The surface this antibody covers is a largely hydrophobic patch, edged with lysines and arginines, on the N-terminal part of YpqP, a Bacillus capsular polysaccharide biosynthesis enzyme. Every structure and outcome here is a prediction about the interface, untested by experiment.

Target sequence: MPKQQAVELKPFFHDKTVLVTGGTGSIGSQIVKRLLLLTPKEVIVFSKDDSKQYVMKQKYADEKRLSFVLGDVRDYRRVNQVMKGVDIVFHAAALKQVPTCEDHPFEAIQTNLIGGQNVAEAALLQEVTHVINISTDKTVFLDMNDKTNKKKGLF

Starting antibody Fv: VH: QVQLVQSGAEVRKPGASVTVSCKTSGYTFTNYLIVWVRQAPGQGLEWMGVINPLTGYTYFAQKFKGRVTLTRDTSTSTVFMELSSLRSDDTAIYYCARDGGSAIQSLFGIRFGFWGQGTLVTVSS VL: DIVMTQSPLSLPVTPGEAASISCRSSQSLLFINPLNLLDWYLQKPGQSPQLLIYLASNRATGVPHRFSGSGSGTEFTLKISRVEAEDVGVYYCMQSLDDYTFGQGTKVEIK

Predicted complex (target, then binder):
């Protein structure tokens, strides 16, 4: 076993307000669960399915750091409102599979494109420091203070 | 030279409680989660719970809720696992392990890279 | 609730031969492509478990190159290209997508 100096990791999420779009989906809910093991100030679930939010509220009834906002990422005004005071965004709403919604393939395209644009635009306006964009093919880490907008994989 | 050093073997009667300590060194104690995993004789590994040493926040496997308590002392960089209402099938080796830190990459990266030496807890009448 | 199933449960090997251990999960461990939240651990006789492979295919620091991990989704494989005497012990896969669940273990021993 080679000897390595342990890299001291700064608490990235400590005392941060973290927004998870699509937070009731399969990926988003696991992100929320993992975040709650850490030290965030608040985790906000933003999603459109009120039934899934109700189930998740019951699961986390004792969790004071978790809050829920109903909304759709295609609604810019709602996205902008929920981002007030947010430090970090996990954008996971674009991960919803819609092939089983055979009658509405256009909705999937709109959610991925318009939603991504709304999240990025609101994050700039609200001075969000980091956006982690979760897609079906890769994860992109964006430092909103990095003027180059260089993409980064998972850390 | 990350190290997790556990307290010594314990013998208890059914219905009692036991506390196992896990003293850490070689890293910043509050930057990493600590998990507890047990192994009954001749059996596999079973995760019990996790503690965030910075805040004291805990989360437990459903099987152990209500019987396991995790605490820590930041001044000594030590985590404590208490298992109550002991039964004979709680006889096992109990391990602490360091889980991922609070950085974004450790959220989805390396798990249980460092383990304690294990503590045998024997529950017998 | 994710169940991890290993096969075989016992694997006697001759030193110098290759070994292959399979791990199957009850649901996909592909979290975010290409990340599969699947680790492999070795517990040598009388020792604590040690990390071998993380995220399905990445060798942990200090792990010999004869160990390799592969697979995605629900099916994963640990291969040892040439088994050595020091490789005896019990190999466990573990999922970390939803809580932590270990497979039953595969005991590798010299025959």
């Amino acid at each position: 076993m080679p000897k390595q100096q342990a890299v001291e990791l700064k608490p990235f999420f400590h005392d941060k307000t973290v927004l998870v779009t699509g937070g009731t989906g399969s990926i988003g809910s696991q992100i929320v669960k993992r975040l709650l093991l850490l030290t965030p100030k608040e985790v906000i679930v933003f999603s459109k399915d009120d039934s899934k939010q109700y189930v998740m509220k019951q699961k986390y009834a004792d969790e004071k750091r978790l809050s829920f906002v109903l909304g759709d990422v295609r609604d810019y005004r709602r996205v902008n409102q929920v981002m007030k005071g947010v430090d970090i965004v996990f954008h996971a709403a674009a991960l919803k599979q819609v092939p089983t919604c055979e009658d509405h393939p256009f909705e999937a395209i709109q959610t991925n494109l318009i939603g991504g644009q709304n999240v990025a635009e609101a994050a700039l306006l609200q001075e969000v420091t980091h956006v982690i964009n979760i897609s079906t093919d890769k994860t992109v880490f964006l430092d909103m203070n990095d003027k180059t907008n260089k993409k980064k994989g998972l850390f | 030279q990350v190290q997790l050093v556990q307290s010594g073997a314990e013998v208890r009667k059914p219905g009692a409680s036991v506390t196992v300590s896990c003293k850490t060194s070689g890293y910043t104690f509050t930057n990493y989660l600590i998990v507890w995993v047990r192994q009954a004789p001749g059996q596999g590994l079973e995760w019990m719970g996790v503690i965030n040493p910075l805040t004291g926040y805990t989360y437990f496997a459903q099987k152990f809720k209500g019987r396991v308590t995790l605490t820590r002392d930041t001044s000594t960089s030590t985590v404590f696992m208490e298992l109550s209402s002991l039964r004979s099938d709680d006889t096992a080796i109990y391990y602490c392990a360091r889980d991922g830190g609070s950085a974004i990459q450790s959220l989805f990266g390396i798990r249980f890279g460092f383990w304690g030496q294990g503590t045998l807890v024997t529950v017998s009448s | 609730d994710i169940v991890m199933t290993q096969s075989p449960l016992s694997l006697p090997v001759t030193p110098g031969e290759a070994a292959s251990i399979s791990c199957r999960s009850s649901q996909s461990l592909l979290f975010i492509n290409p990340l599969n939240l699947l680790d492999w651990y070795l517990q040598k006789p009388g020792q604590s478990p040690q990390l071998l492979i993380y995220l399905a295919s990445n060798r942990a620091t200090g792990v010999p190159h004869r160990f390799s991990g592969s697979g995605s989704g629900t099916e994963f494989t640990l291969k040892i290209s040439r088994v050595e005497a020091e490789d005896v012990g019990v190999y466990y896969c573990m999922q970390s997508l939803d809580d932590y669940t270990f497979g039953q273990g595969t005991k590798v021993e010299i025959k």

Numbering runs sequentially along each chain. Antibody residues are marked heavy or light, and unmarked ones belong to the target. Each candidate is compared with the baseline, the best design so far.

What happens on changing heavy glycine 101 to phenylalanine, heavy alanine 103 to leucine and light aspartate 99 to glutamine? The modelled interaction gets far weaker, and no reliable pose emerges. Larger side chains may crowd Leu38 and Leu9, while glutamine cannot keep the salt bridge to Lys33.

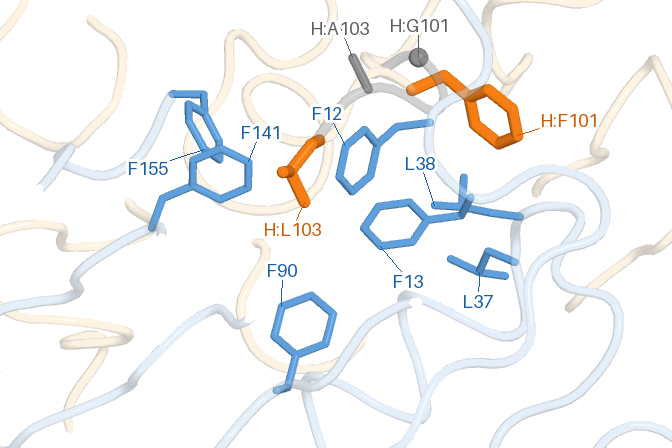
Heavy glycine 101 to phenylalanine and alanine 103 to leucine, overlaid on the earlier pose near Leu38 and Phe90, with old side chains gray, new ones orange and target residues blue. Only one of the repeated predictions is pictured each time, with dashes for its possible hydrogen bonds; the discussion ignores those that don't recur across predictions.

How about heavy asparagine 31 to lysine, leucine 54 to phenylalanine and isoleucine 104 to alanine? These changes are predicted to be deleterious, leaving the placement uncertain. The originals hydrogen-bond to Leu9's backbone, touch Thr39 and rest on Phe90, respectively; alanine may be too short for that aromatic contact.

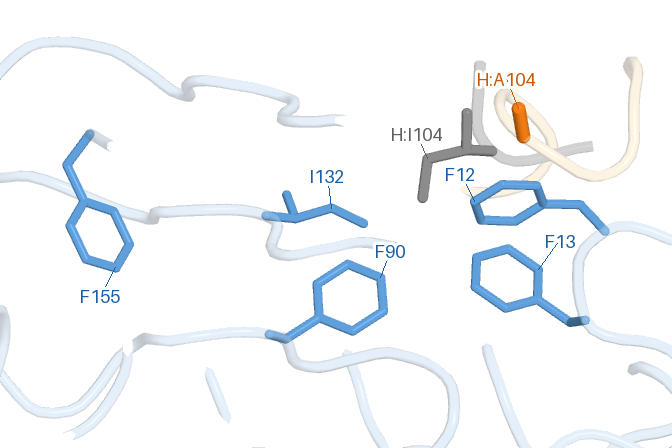
Heavy isoleucine 104 to alanine, near Phe13 and Phe90.

What comes of heavy leucine 33 to isoleucine, leucine 54 to valine and glutamine 105 to aspartate? The predicted effect is neutral, so the baseline stays. Heavy Ile33 keeps Leu37 but loses Leu38, heavy Val54 still meets Thr39, and heavy position 105 makes no lasting contact either way.

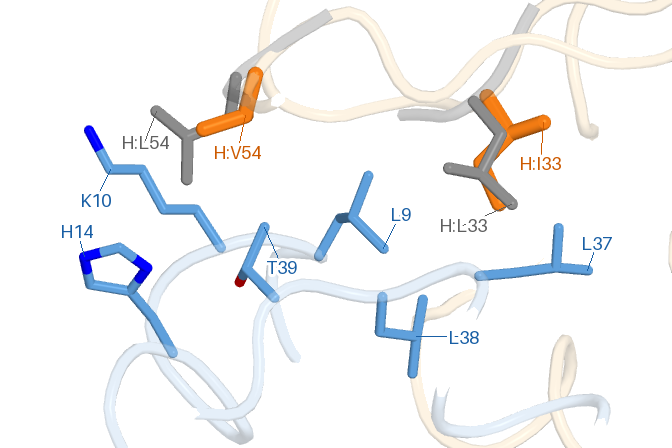
Heavy leucine 33 to isoleucine and leucine 54 to valine, beside Leu37, Leu38 and Thr39.

How does heavy tyrosine 57 to tryptophan fare with heavy glutamine 105 to alanine? The modelled interaction weakens sharply, with no dependable pose. Since the glutamine has no steady partner, suspicion falls on disturbing the tyrosine's fit against Leu36 and Leu37.

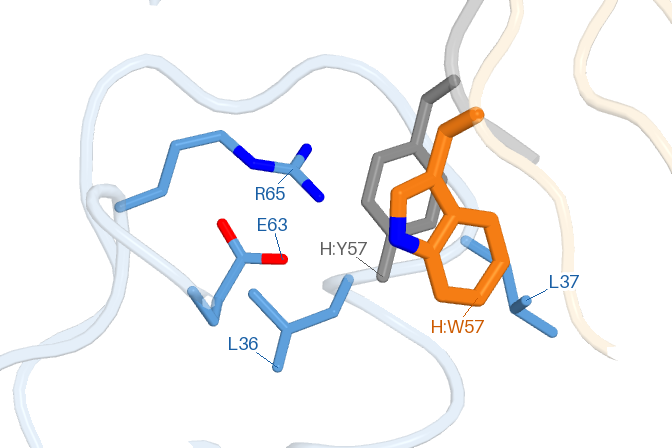
Heavy tyrosine 57 to tryptophan, near Leu36 and Leu37.

And heavy asparagine 31 to lysine, tyrosine 57 to arginine and alanine 103 to leucine? This candidate is predicted to be strongly deleterious and cannot be placed confidently. Arginine trades a ring lying on leucines for a charge, though the other changes, both beside Leu9, could also matter.

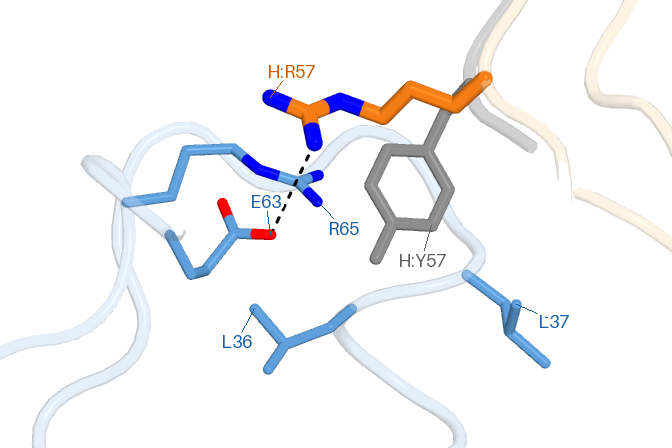
Heavy tyrosine 57 to arginine, near Leu37 and Arg65.

What follows from heavy valine 50 to proline, heavy tyrosine 59 to lysine and light isoleucine 32 to proline? A much weaker modelled interaction results, without a settled pose. Lysine puts positive charge where the tyrosine hydrogen-bonds to Lys33. Prolines may distort the backbone near Leu37 and where the isoleucine meets Ile134 and Thr139.

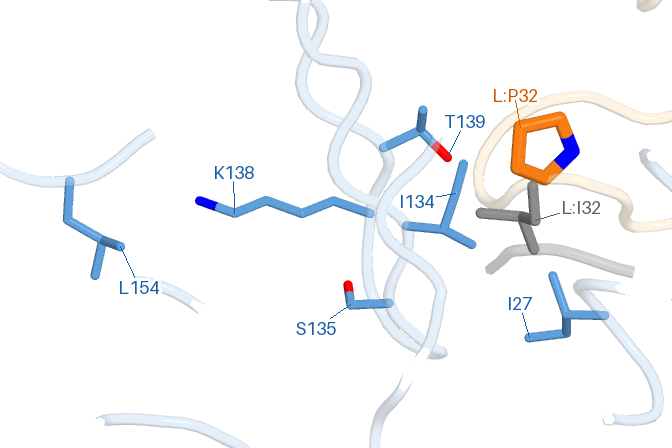
Light isoleucine 32 to proline, near Ile134 and Thr139.

What about heavy isoleucine 104 to leucine with light phenylalanine 31 to valine? The modelled interaction gets stronger, and this becomes the baseline. Where isoleucine meets only Phe90, heavy Leu104 also reaches Phe13, Ile132 and Phe141, suggesting that its shape suits this hydrophobic cluster. Light Val31 loses Ile31 and only grazes Ile27, but neither change is tested alone.

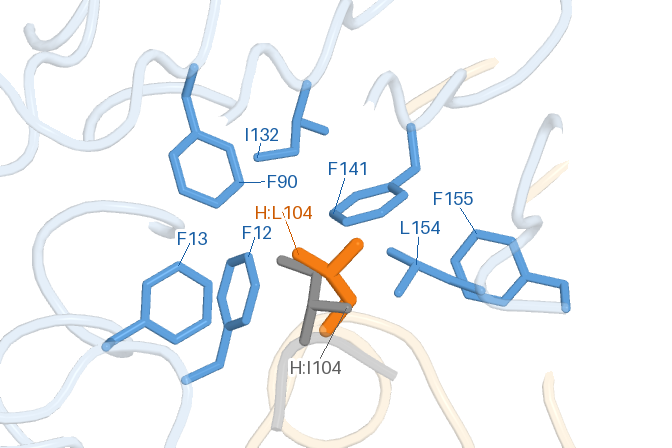
Heavy isoleucine 104 to leucine, among Phe13, Phe90, Ile132 and Phe141.

How do heavy leucine 33 to proline and light leucine 55 to tryptophan turn out? They are predicted to be highly deleterious, yielding no trustworthy pose. Heavy Leu33 lies against Leu37 and Leu38, packing that proline may disrupt; light Leu55 has no regular target contact.

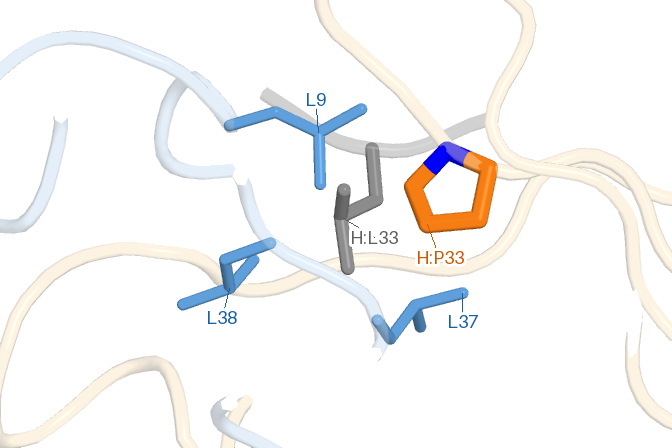
Heavy leucine 33 to proline, beside Leu37 and Leu38.

What do heavy threonine 55 to serine, heavy serine 102 to threonine and light leucine 97 to lysine do? The modelled interaction becomes far stronger, giving a new baseline with a shifted pose. Heavy Thr102 keeps Pro11, adds Leu38, perhaps through its extra methyl, and forms a backbone hydrogen bond with Phe12. Light Lys97 swaps packing on Gln30 for a hydrogen bond from its own backbone, while heavy Ser55 retains Thr39. The credit cannot be divided.

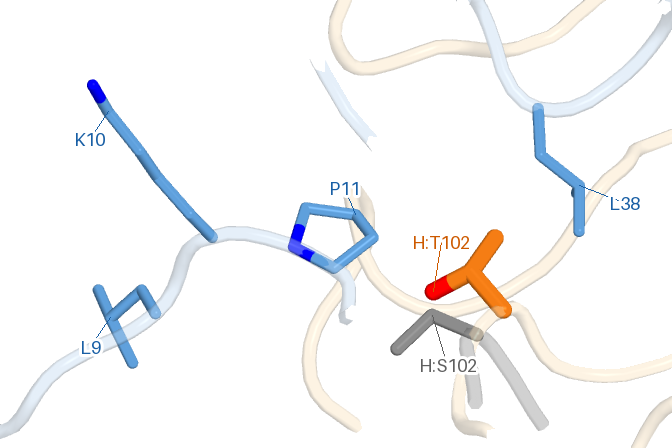
Heavy serine 102 to threonine, near Pro11 and Leu38.

What is the effect of heavy serine 55 to isoleucine, heavy tyrosine 57 to glycine and light lysine 97 to glutamine? The modelled interaction is much weaker. The pose moves, and glycine surrenders the tyrosine's hold on Thr39 and Arg65 and most of Leu37. New contacts apparently do not compensate: heavy Ile55 reaches Lys10, Leu37 and Leu38, and light Gln97 bonds to Ser26 and Ser29.

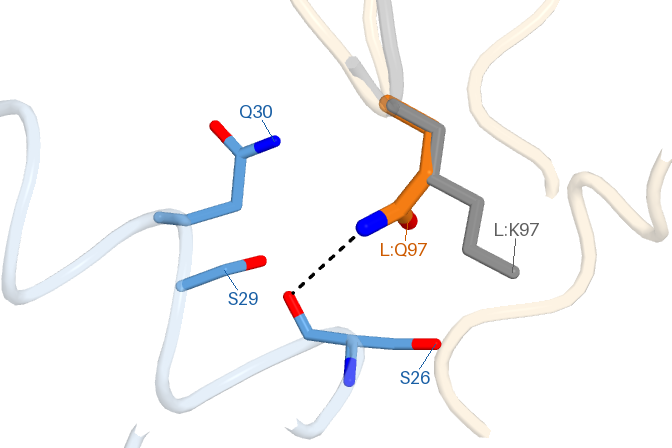
Light lysine 97 to glutamine near Ser26, Ser29 and Gln30, with the old binder overlaid on the new pose.

Suppose the changes are heavy asparagine 31 to proline, heavy tyrosine 57 to glycine and light aspartate 99 to methionine? The prediction is strongly deleterious, with no clear pose. The asparagine and aspartate now only brush Leu9 and Lys33, so losing the tyrosine's packing and its hydrogen bond to Arg65 is a plausible cause.

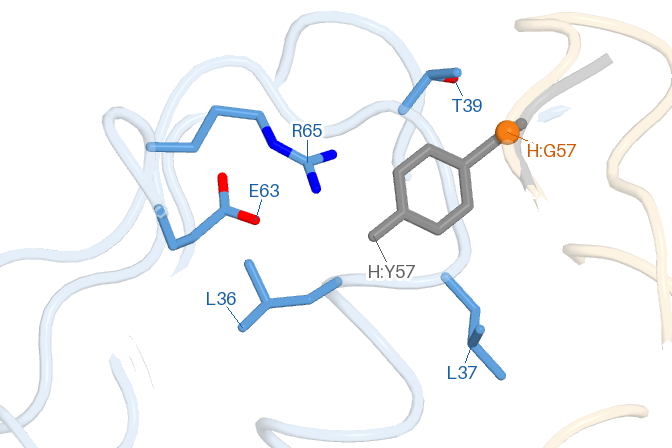
Heavy tyrosine 57 to glycine, near Leu37, Thr39 and Arg65.

Where do heavy serine 55 to threonine, light leucine 30 to methionine and light aspartate 99 to serine lead? They give a far weaker modelled interaction and an unresolved pose. The serine touches Thr39, and the others merely skim Ser26 and Lys33, which does little to explain so large a loss.

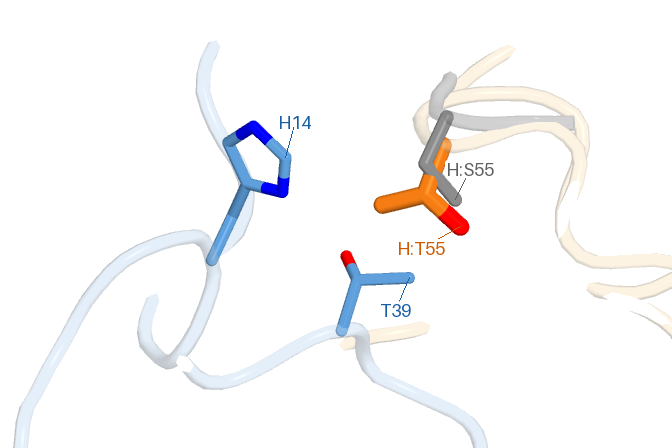
Heavy serine 55 to threonine, overlaid on the earlier pose near His14 and Thr39.

What if the candidate carries heavy tyrosine 59 to phenylalanine, light leucine 37 to asparagine and light aspartate 99 to lysine? It is predicted to be very deleterious. Heavy Phe59 still meets the target's Leu37, but light Asn37 loses Gln30, and heavy Phe108 leaves Ile27 and Gln30. Light Lys99 makes no steady contact and may be repelled by Lys33.

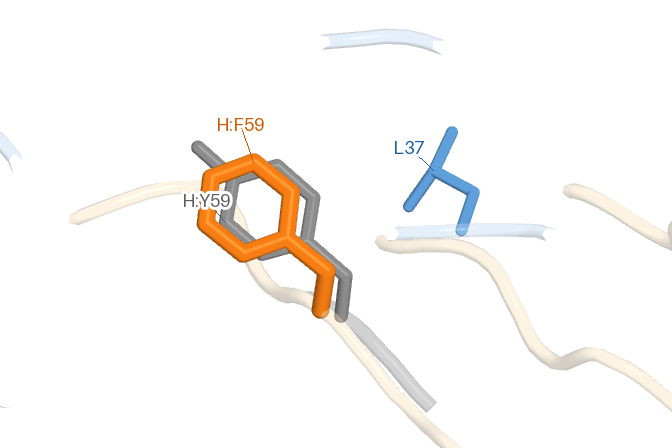
Heavy tyrosine 59 to phenylalanine, beside the target's Leu37.

How does heavy arginine 111 to leucine combine with light valine 31 to isoleucine? The modelled interaction gets considerably weaker, despite removing a like charge near Arg34. The pose shifts, light Ile31 packs on Ser26, Ile27 and Gln30 without valine's backbone hydrogen bond to Ser26, and heavy Leu104 loses Phe12 and Phe13.

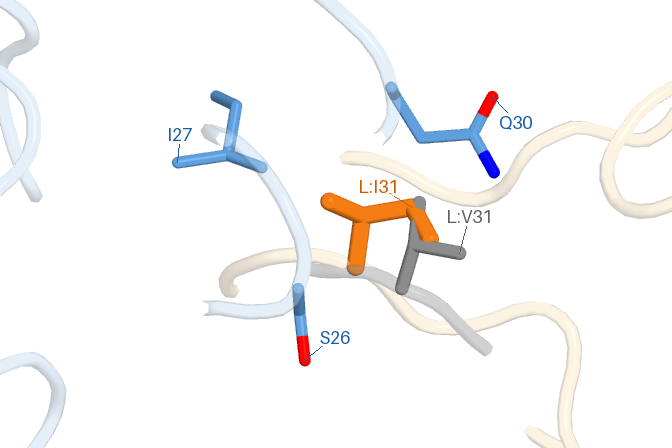
Light valine 31 to isoleucine, near Ser26, Ile27 and Gln30.

What results from heavy asparagine 31 to aspartate, heavy serine 106 to glutamate and light alanine 60 to phenylalanine? The set is predicted to be beneficial and becomes the baseline. Heavy Glu106 forms a salt bridge with Lys10 where serine had no steady partner, and heavy Asp31 moves from grazing Leu9 to packing on Lys10. Light Phe60 stays off the target, so charge complementarity is the likely, though unisolated, explanation.

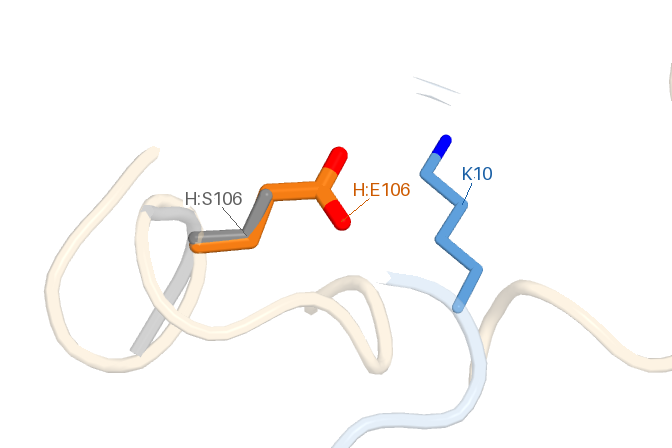
Heavy serine 106 to glutamate, beside Lys10.

How about heavy arginine 111 to tyrosine with light isoleucine 32 to threonine? The modelled interaction weakens greatly as the pose moves. Heavy Tyr111 finds no lasting partner, and the smaller, more polar light Thr32 keeps Ile27 but loses Leu95 and Thr136. Heavy Asp31 leaves Lys10 and sits near the like-charged Glu8.

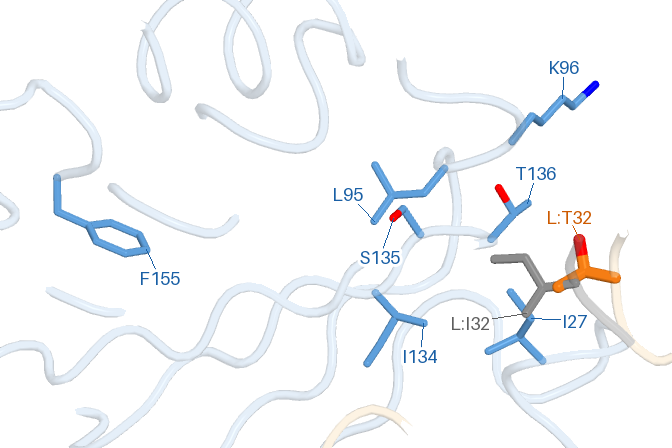
Light isoleucine 32 to threonine, near Ile27, Leu95 and Thr136.

What happens with heavy arginine 111 to threonine, light valine 31 to phenylalanine and light lysine 97 to leucine? These are predicted to be strongly deleterious. In a shifted pose, heavy Thr111 has no stable contact, and the light residues lose backbone hydrogen bonds to Ser26, Gln30 and Lys33, suggesting that the side chains help position their loops.

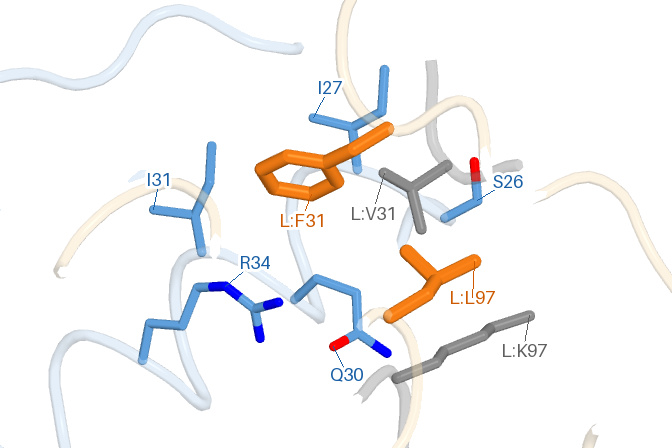
Light valine 31 to phenylalanine and lysine 97 to leucine, near Ser26, Ile27 and Gln30.

The best design is therefore the baseline carrying heavy Asp31, Ser55, Thr102, Leu104 and Glu106 with light Val31, Phe60 and Lys97. Its modelled interaction is far stronger than the starting antibody's, and its pose is confidently predicted.

Final sequence: VH: QVQLVQSGAEVRKPGASVTVSCKTSGYTFTDYLIVWVRQAPGQGLEWMGVINPLSGYTYFAQKFKGRVTLTRDTSTSTVFMELSSLRSDDTAIYYCARDGGTALQELFGIRFGFWGQGTLVTVSS VL: DIVMTQSPLSLPVTPGEAASISCRSSQSLLVINPLNLLDWYLQKPGQSPQLLIYLASNRFTGVPHRFSGSGSGTEFTLKISRVEAEDVGVYYCMQSKDDYTFGQGTKVEIK

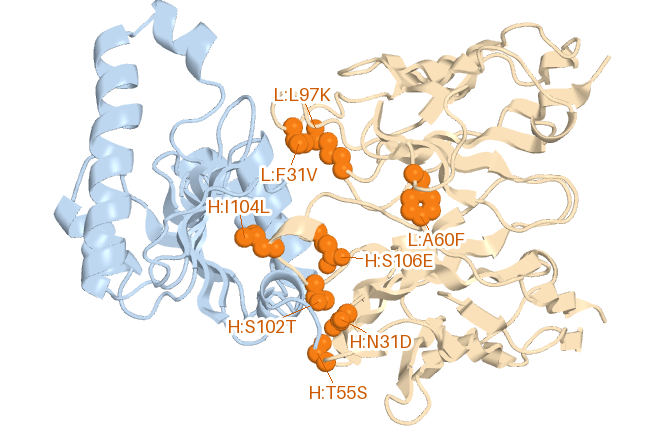
The whole final complex, with the target pale blue, the antibody pale orange and side chains that differ from the start as orange spheres.

The predictions favor a hydrophobic core: heavy Leu104 among Phe12, Phe90, Ile132 and Phe141, with heavy Leu107 and Phe108 on Ile31 and Arg34. Around it they favor heavy Tyr57 across Leu37 and Arg65, an aliphatic heavy residue 33 on Leu37, and light Ile32 against Ile27 and Leu95. Heavy Thr102, light Val31 and light Lys97 supply backbone hydrogen bonds, while acidic side chains suit the lysines, with heavy Glu106 at Lys10 and light Asp98 at Lys33.

They disfavor prolines at the interface, enlarging heavy Ala103 or light Val31, and replacing heavy Tyr57, light Asp99 or heavy Arg111, despite that arginine's proximity to Arg34. Each of these comes alongside other changes, so the individual cautions remain inferences.